# Mutating a minibinder against the molecular chaperone Tir

The target was the bacterial molecular chaperone Tir.

Target sequence: MAIAFPSLDFFEELARRMESNAAEFEKLGFCDTVMGIKVDGDSSHLYSLTFDVFDCSEVRELSRADDAELDFLLEAPLPLWKEMFESIQKNGRPDPAYTLNSLSHVGDRMRVVYDDPEGHDKFYRFMATIQAFVDQASDLEIAWA

Starting binder sequence: SEAARERKRYRRLKNALLRILRKRPGITEAEYFALVADGGLQRAMTQAQLREVFDAFVAERNQ

Modelled complex:
């Protein structure tokens, strides 16, 4: 069954898979952050994802970034998110150019938005967990909005 | 406030740990603290907080 991206259902499915894959996430150590995701297009879609220890315990669709206490926000246009997930689907993990680390540092492709340096640090501190979280989309059939 | 944010954070982490423990109802105290150490949770929670979570789980299990 195809799951729309971006959608609440998409991120809720990744959260469910994180729970099912607990052993893999335990190896990465705990995660303690509230991450925003913003997908820009004809209309923008904004989500908050709450990571608690080894789980993604809450996914919300937001009207505004201020509707949640986000530590950081990952922002990119829909075509970039599509390229990233297609890279993940091809090999079960992203090509080196499509890791979150690469996308956020090379060519201004993905913007990391934060208010406090501590929030910015959390992106890097928990990047292995966040990357593993999005890599779970490798087995999903995705309907692109 | 800073104190309110810390209490909310602790509640979140405690609830997450309780969800993990409920999936392993026979887990021993030694196994729990090994999980804590392997996960690096002592960097996020005090020893007293980690103890409180396990005690709450044991109390729940005995109901």

All structures and effects on binding described here were predicted by computation, not measured.

## R12W and A44W

The first mutant combined R12W and A44W, and it ranked far worse than the starting design. R12, on the binder's first helix, had formed salt bridges with target D32 and D52, while A44, in a binder loop, had rested against target F30. The mutant could not be placed reliably on the target. Tryptophan cannot replace arginine's charge, a plausible cost beside acidic residues, although either mutation may have been responsible.

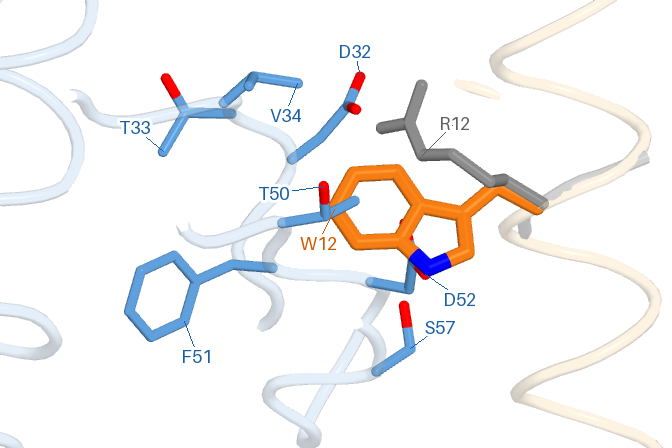
R12W is overlaid on the earlier pose near target D32 and D52, with the old side chain gray, the new one orange and target residues blue. These views use one predicted model apiece and draw its polar contacts as dashes; only those that persist from model to model count as bonds in the text.

## R5H and L41Y

With R5H and L41Y, predicted affinity decreased sharply. Binder R5, on the first helix, had only grazed target E69, whereas the loop residue L41 had lain against target F30 and V53. No dependable structure of the complex emerged. A rigid, polar-tipped tyrosine may have fitted that hydrophobic patch poorly, but its effect could not be separated from that of R5H.

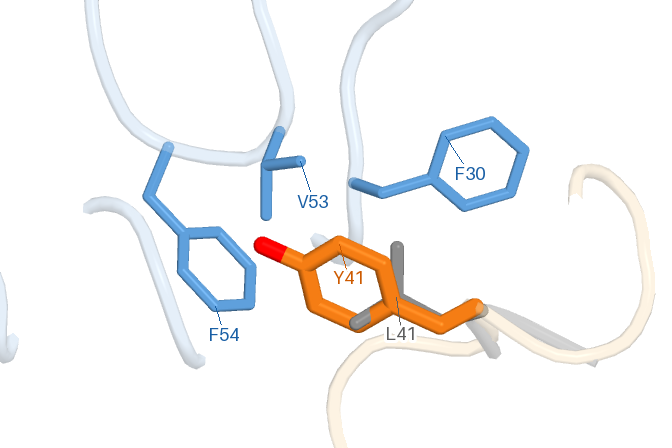
L41Y is overlaid on the earlier pose beside target F30, V53 and F54.

## L13N and K23H

L13N and K23H, both on the first helix, were predicted to destabilize the complex greatly. Binder L13 had contacted target D32 and V53, and K23 had paired with target E19. The new contacts were too uncertain to read. Asparagine put a polar amide where leucine had covered a valine, and histidine is mostly uncharged at neutral pH, so both hydrophobic burial and charge pairing may have suffered.

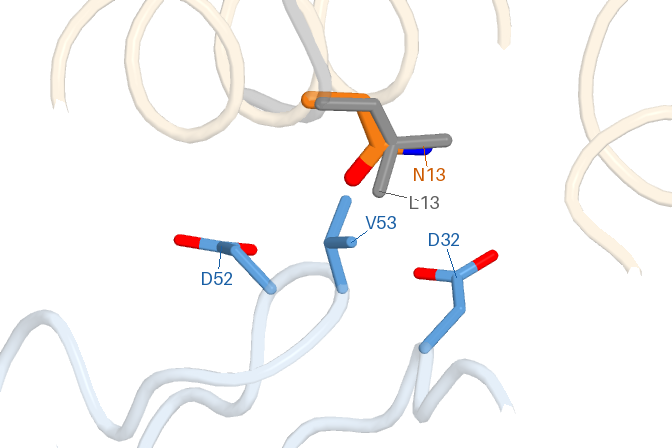
L13N is superimposed on the earlier pose with target D32, D52 and V53.

## A16L, I20L, L41I and A44M

Computed binding went down steeply with A16L, I20L, L41I and A44M. On the binder's first helix, A16 had sat against target D52 and V53, and I20 against target V53 and F54. In the binder loop, L41 and A44 had both touched target F30. Every replacement was hydrophobic, yet no convincing binding arrangement resulted, which suggested that side-chain size and branching mattered somewhere in this set.

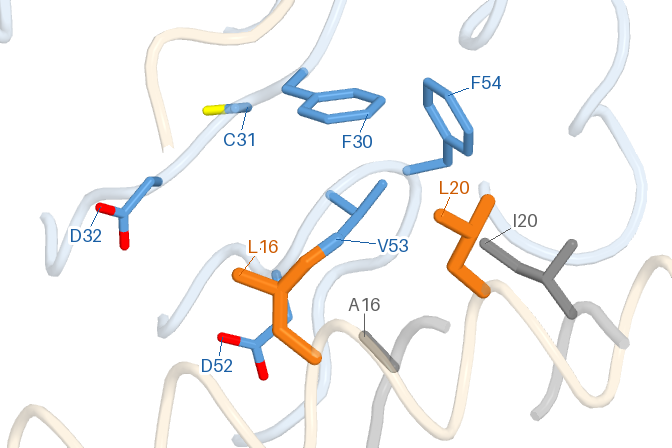
A16L and I20L are shown with target D52, V53 and F54.

## R19T and G39M

The mutant carrying R19T and G39M ranked far worse than the starting design. Binder R19 had only brushed target D52, D55 and S57, but G39, on the second helix, had made a backbone-to-backbone hydrogen bond with target F30. Glycine lets main chains approach closely, and methionine may have obstructed that approach. The mutant's placement was too uncertain to confirm this.

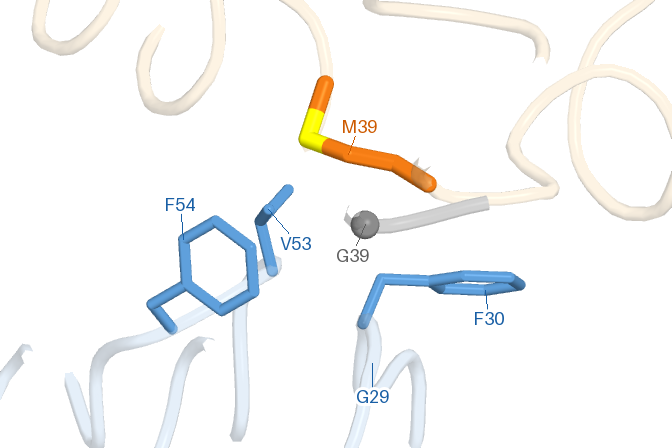
G39M appears alongside target G29, F30, V53 and F54.

## L17F and A44F

L17F and A44F were expected to reduce affinity substantially. Binder L17, on the first helix, had leaned on target V53, and binder A44 on target F30. Aromatic rings can pack well against such residues, but they need room. Crowding at either position was a possible explanation, though there was no trustworthy model of the complex in which to check it.

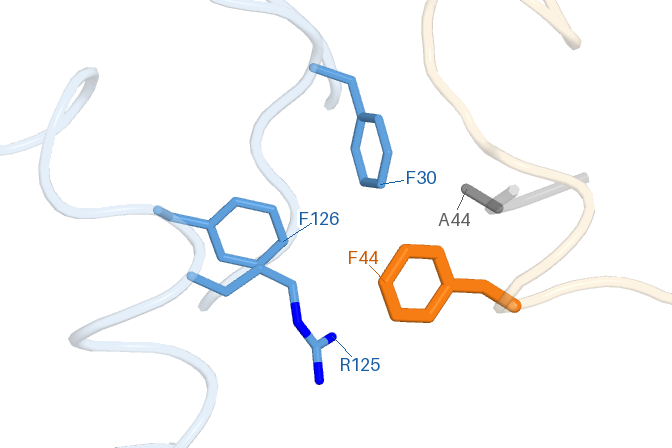
A44F is drawn with target F30, R125 and F126.

## Y32F and G40K

Y32F and G40K left predicted affinity about the same, so the starting design remained the running best. Binder position 32, on the second helix, made no lasting target contact as either tyrosine or phenylalanine. Loop position 40 only skimmed target F30 before and after. This glycine could evidently accept a long side chain, probably because it lay at the margin of the interface.

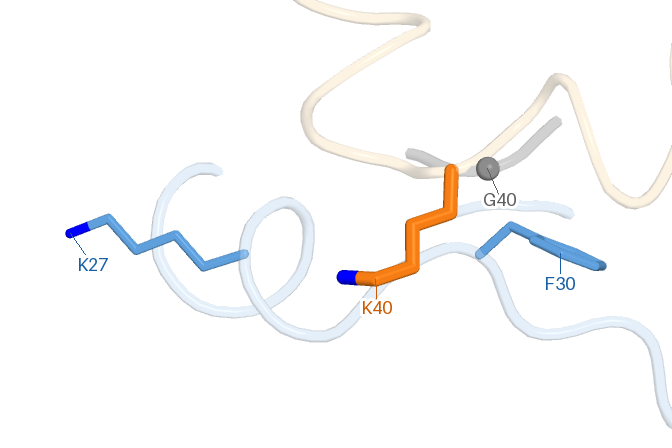
G40K is shown near target K27 and F30.

## R12K and G39N

Predicted affinity decreased greatly with R12K and G39N, and no reliable bound structure was obtained. Lysine kept the charge that binder R12 had offered target D32 and D52, but lacked arginine's reach and broad hydrogen-bonding group. Asparagine added a side chain where binder G39 had met the backbone of target F30. Either could have explained the loss, so lysine's suitability remained unsettled.

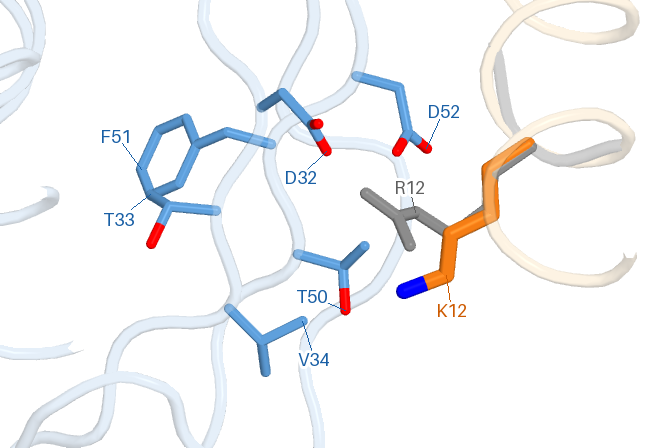
R12K is overlaid on the earlier pose among target D32, T50 and D52.

## E2R and L35Y

The mutant with E2R and L35Y ranked better and became the running best. Binder position 2 had no persistent target contact in either form. On the second helix, L35 had touched target F54; tyrosine kept that contact and also packed against target E26 and hydrogen-bonded to it. A ring with a hydroxyl suits such a boundary between nonpolar and acidic surface, making L35Y the likelier contributor, though it was not tested alone. Elsewhere, binder R12 gained a hydrogen bond to the backbone of target F51, and binder K23 lost its packing against target E19.

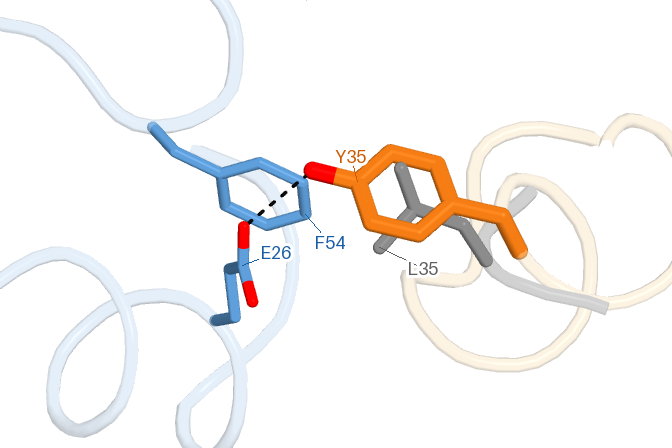
L35Y is drawn beside target E26 and F54.

## K8R, K23E, Q42L and R61K

Adding K8R, K23E, Q42L and R61K to the new running best sent computed binding far down. Binder K8 and K23 had formed salt bridges with target E69 and E19, respectively, while binder Q42 and R61 had made no sustained contact. K23E put a negative charge where a positive one had faced glutamate. Repulsion was therefore a reasonable suspect, but the mutant had no dependable pose to show it.

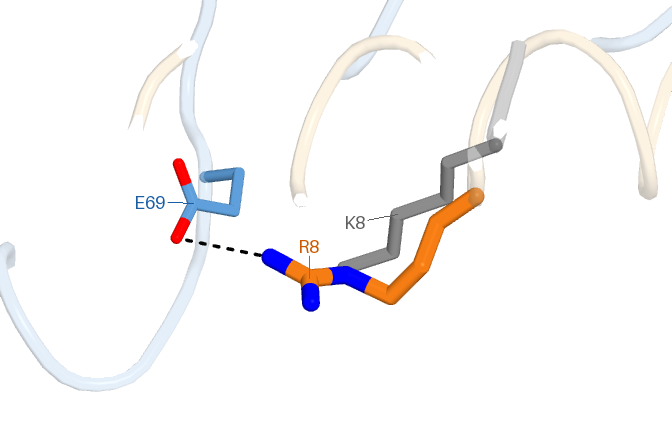
K8R is shown with target E69.

## K8R and R43D

K8R and R43D were expected to enhance affinity, and both were carried forward. On the binder's first helix, R8 preserved the salt bridge to target E69. In the loop, D43 settled against target F30, which R43 had only grazed in the running best. Binder R12 lost its hydrogen bond to target F51. These modest changes did not clearly explain the gain, but the result suggested that K8R alone had not caused the previous mutant's decline.

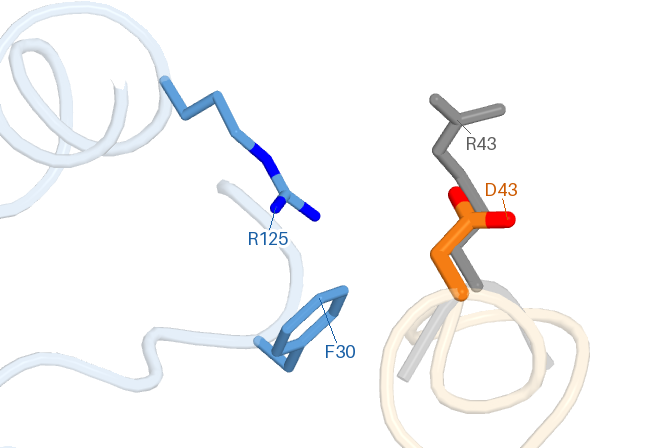
R43D appears with target F30 and R125.

## L17V, K23R, G40K and A44G

Together, L17V, K23R, G40K and A44G were predicted to destabilize the complex severely, leaving its geometry unresolved. K23R retained the charge that had paired with target E19, and G40K had been tolerated earlier alongside Y32F. The other mutations trimmed binder L17 and A44, which had touched target V53 and F30, respectively. Glycine at 44 may also have loosened the loop, although no single cause was isolated.

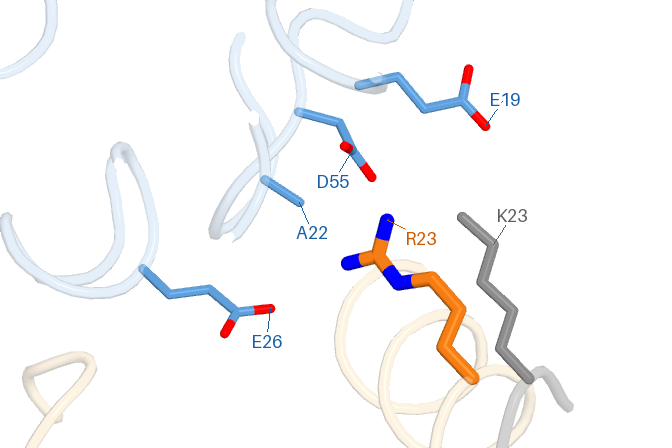
K23R is drawn among target E19, A22, E26 and D55.

## L41A and A44L

Computed binding was essentially unchanged by L41A and A44L, and the running best stayed as it was. Within the binder loop, A41 kept contact with target F30 but gave up V53, while L44 reached beyond target F30 to D32 and F126. Binder L17 and Y35 also gained contact with target F30, and binder R19 formed a salt bridge with target D55.

In exchange, the salt bridges from binder R12 to target D32 and from binder K23 to target E19 disappeared, as did the hydrogen bond from binder Y35 to target E26. The gains and losses apparently balanced.

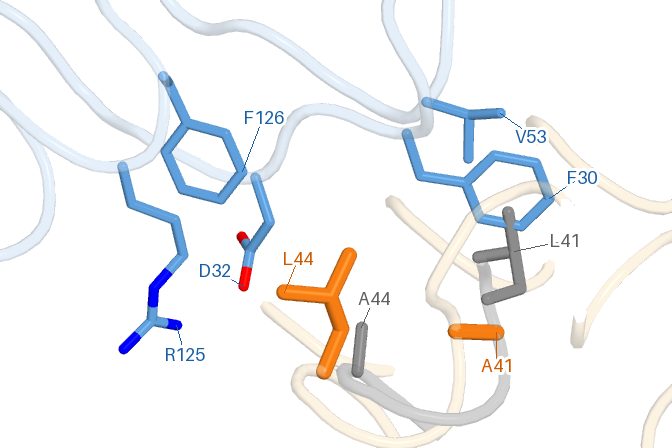
A44L and L41A are shown with target F30, D32, V53 and F126.

## R2E, R8A, G40K and A44G

The combination of R2E, R8A, G40K and A44G ranked far worse than the running best and gave no credible pose. Binder positions 2 and 40 had made little or no target contact. R8A, however, removed the charge that had paired with target E69, and A44G removed the methyl group that had touched target F30. Either loss could have mattered.

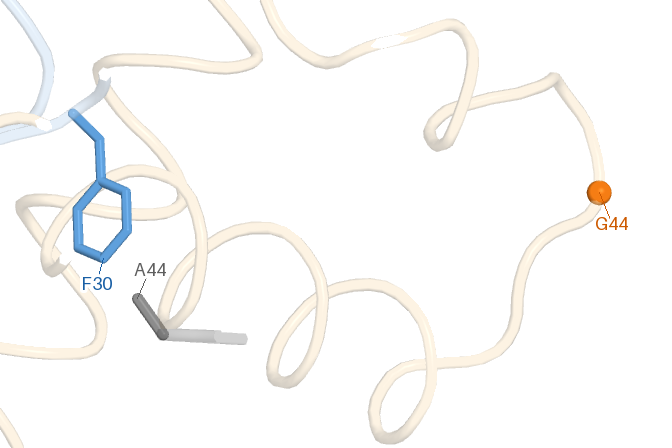
A44G is superimposed on the earlier pose next to target F30.

## R5L, R9H, I20Y and G39H

A large decrease in predicted affinity followed R5L, R9H, I20Y and G39H. Each site had engaged the target: binder R5 lay against target E69, R9 paired with target D32, I20 touched target F54, and G39 bonded to the backbone of target F30. The new contacts could not be established. Histidine, like methionine and asparagine before it, may have been too large for position 39, but each of those mutations came with others.

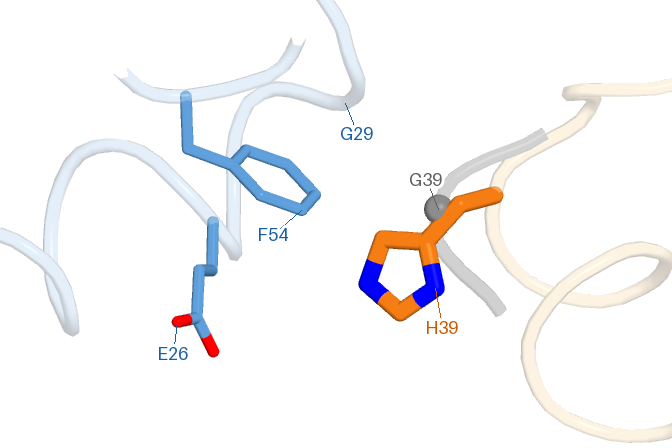
G39H is drawn near target E26, G29 and F54.

## R12S, Y35H, D43E and A44G

R12S, Y35H, D43E and A44G were expected to reduce affinity greatly. Binder R12 had paired with target D32 and lain along T50 and D52. Binder Y35 had engaged target E26 and F54, and binder D43 and A44 had touched target F30. The mutant's position on the target was uncertain. Serine probably could not replace arginine's charge or length, though the other mutations may have contributed too.

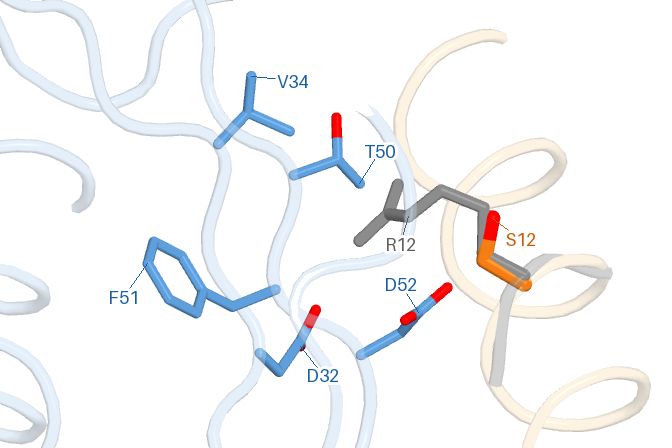
R12S is overlaid on the earlier pose with target D32, T50 and D52.

## R11E, L17T, L41A and A44L

R11E, L17T, L41A and A44L were predicted to stabilize the complex, and all were kept. Binder position 11 had no regular target contact before or after, and T17 only brushed target F30 and V53, where L17 had packed against V53. Binder A41 retained target F30 but lost V53, and L44 touched target F30 and D32.

Elsewhere, binder R19 paired with target D55, binder I20 gained contact with target V53, and binder Y35 with target F30. The salt bridges and hydrogen bond lost with L41A and A44L alone were lost again. Since that pair had been neutral on the same running best, R11E, L17T or both evidently made the difference in this setting. Their own sparse contacts did not explain why.

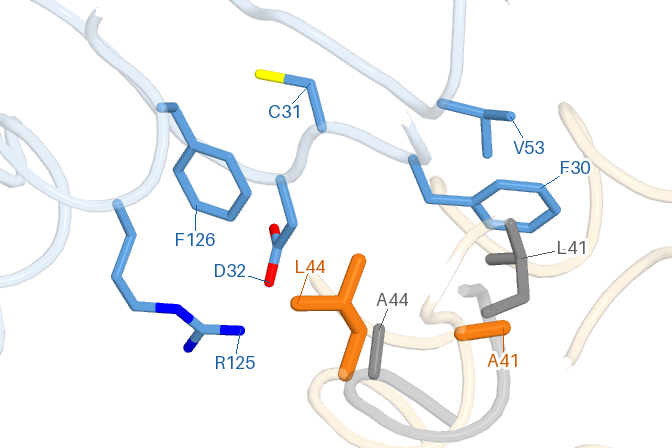
A44L and L41A appear among target F30, C31, D32, V53, R125 and F126.

## The final design

The best design overall carried E2R, K8R, R11E, L17T, L35Y, L41A, R43D and A44L. It ranked far better than the starting design, and its interface was predicted with confidence.

Final binder sequence: SRAARERRRYERLKNATLRILRKRPGITEAEYFAYVADGGAQDLMTQAQLREVFDAFVAERNQ

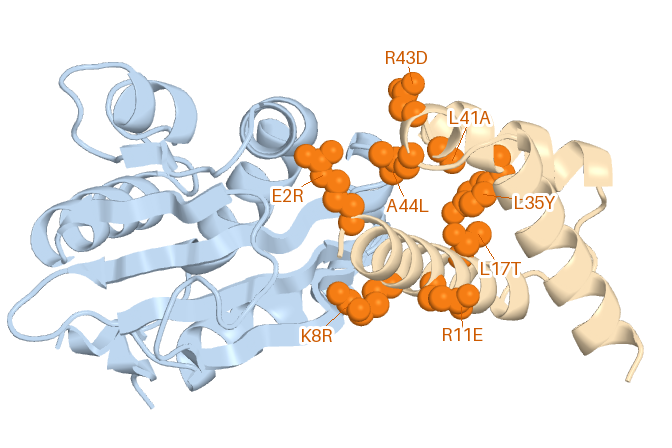
The whole final complex is shown with the target pale blue, the binder pale orange and the side chains that differ from the start as orange spheres.

## What this target wants from a binder

The predictions favored a first helix that presented long, positive side chains to the target's acidic residues. In the final model, binder R5, R8, R9, R12 and R19 formed salt bridges with target D71, E69, D32, D52 and D55, respectively. Nonpolar residues lay among them, with binder L13 against target D32, a small A16 against target D52 and V53, and I20 against target V53 and F54.

Target F30 was the other focus. Binder G39 hydrogen-bonded to its backbone, while binder Y35, V36, A41 and L44 packed around it. The favored combination had tyrosine at 35, glycine at 39, and a small residue at 41 with leucine at 44, a pairing that ranked better only alongside E11 and T17.

The predictions disfavored mutants that replaced binder R12 or G39, made position 13 polar, enlarged 16, or put an aromatic ring or glycine at 44. Because those mutations always came with others, they are best treated as risks to avoid, with their individual costs unknown.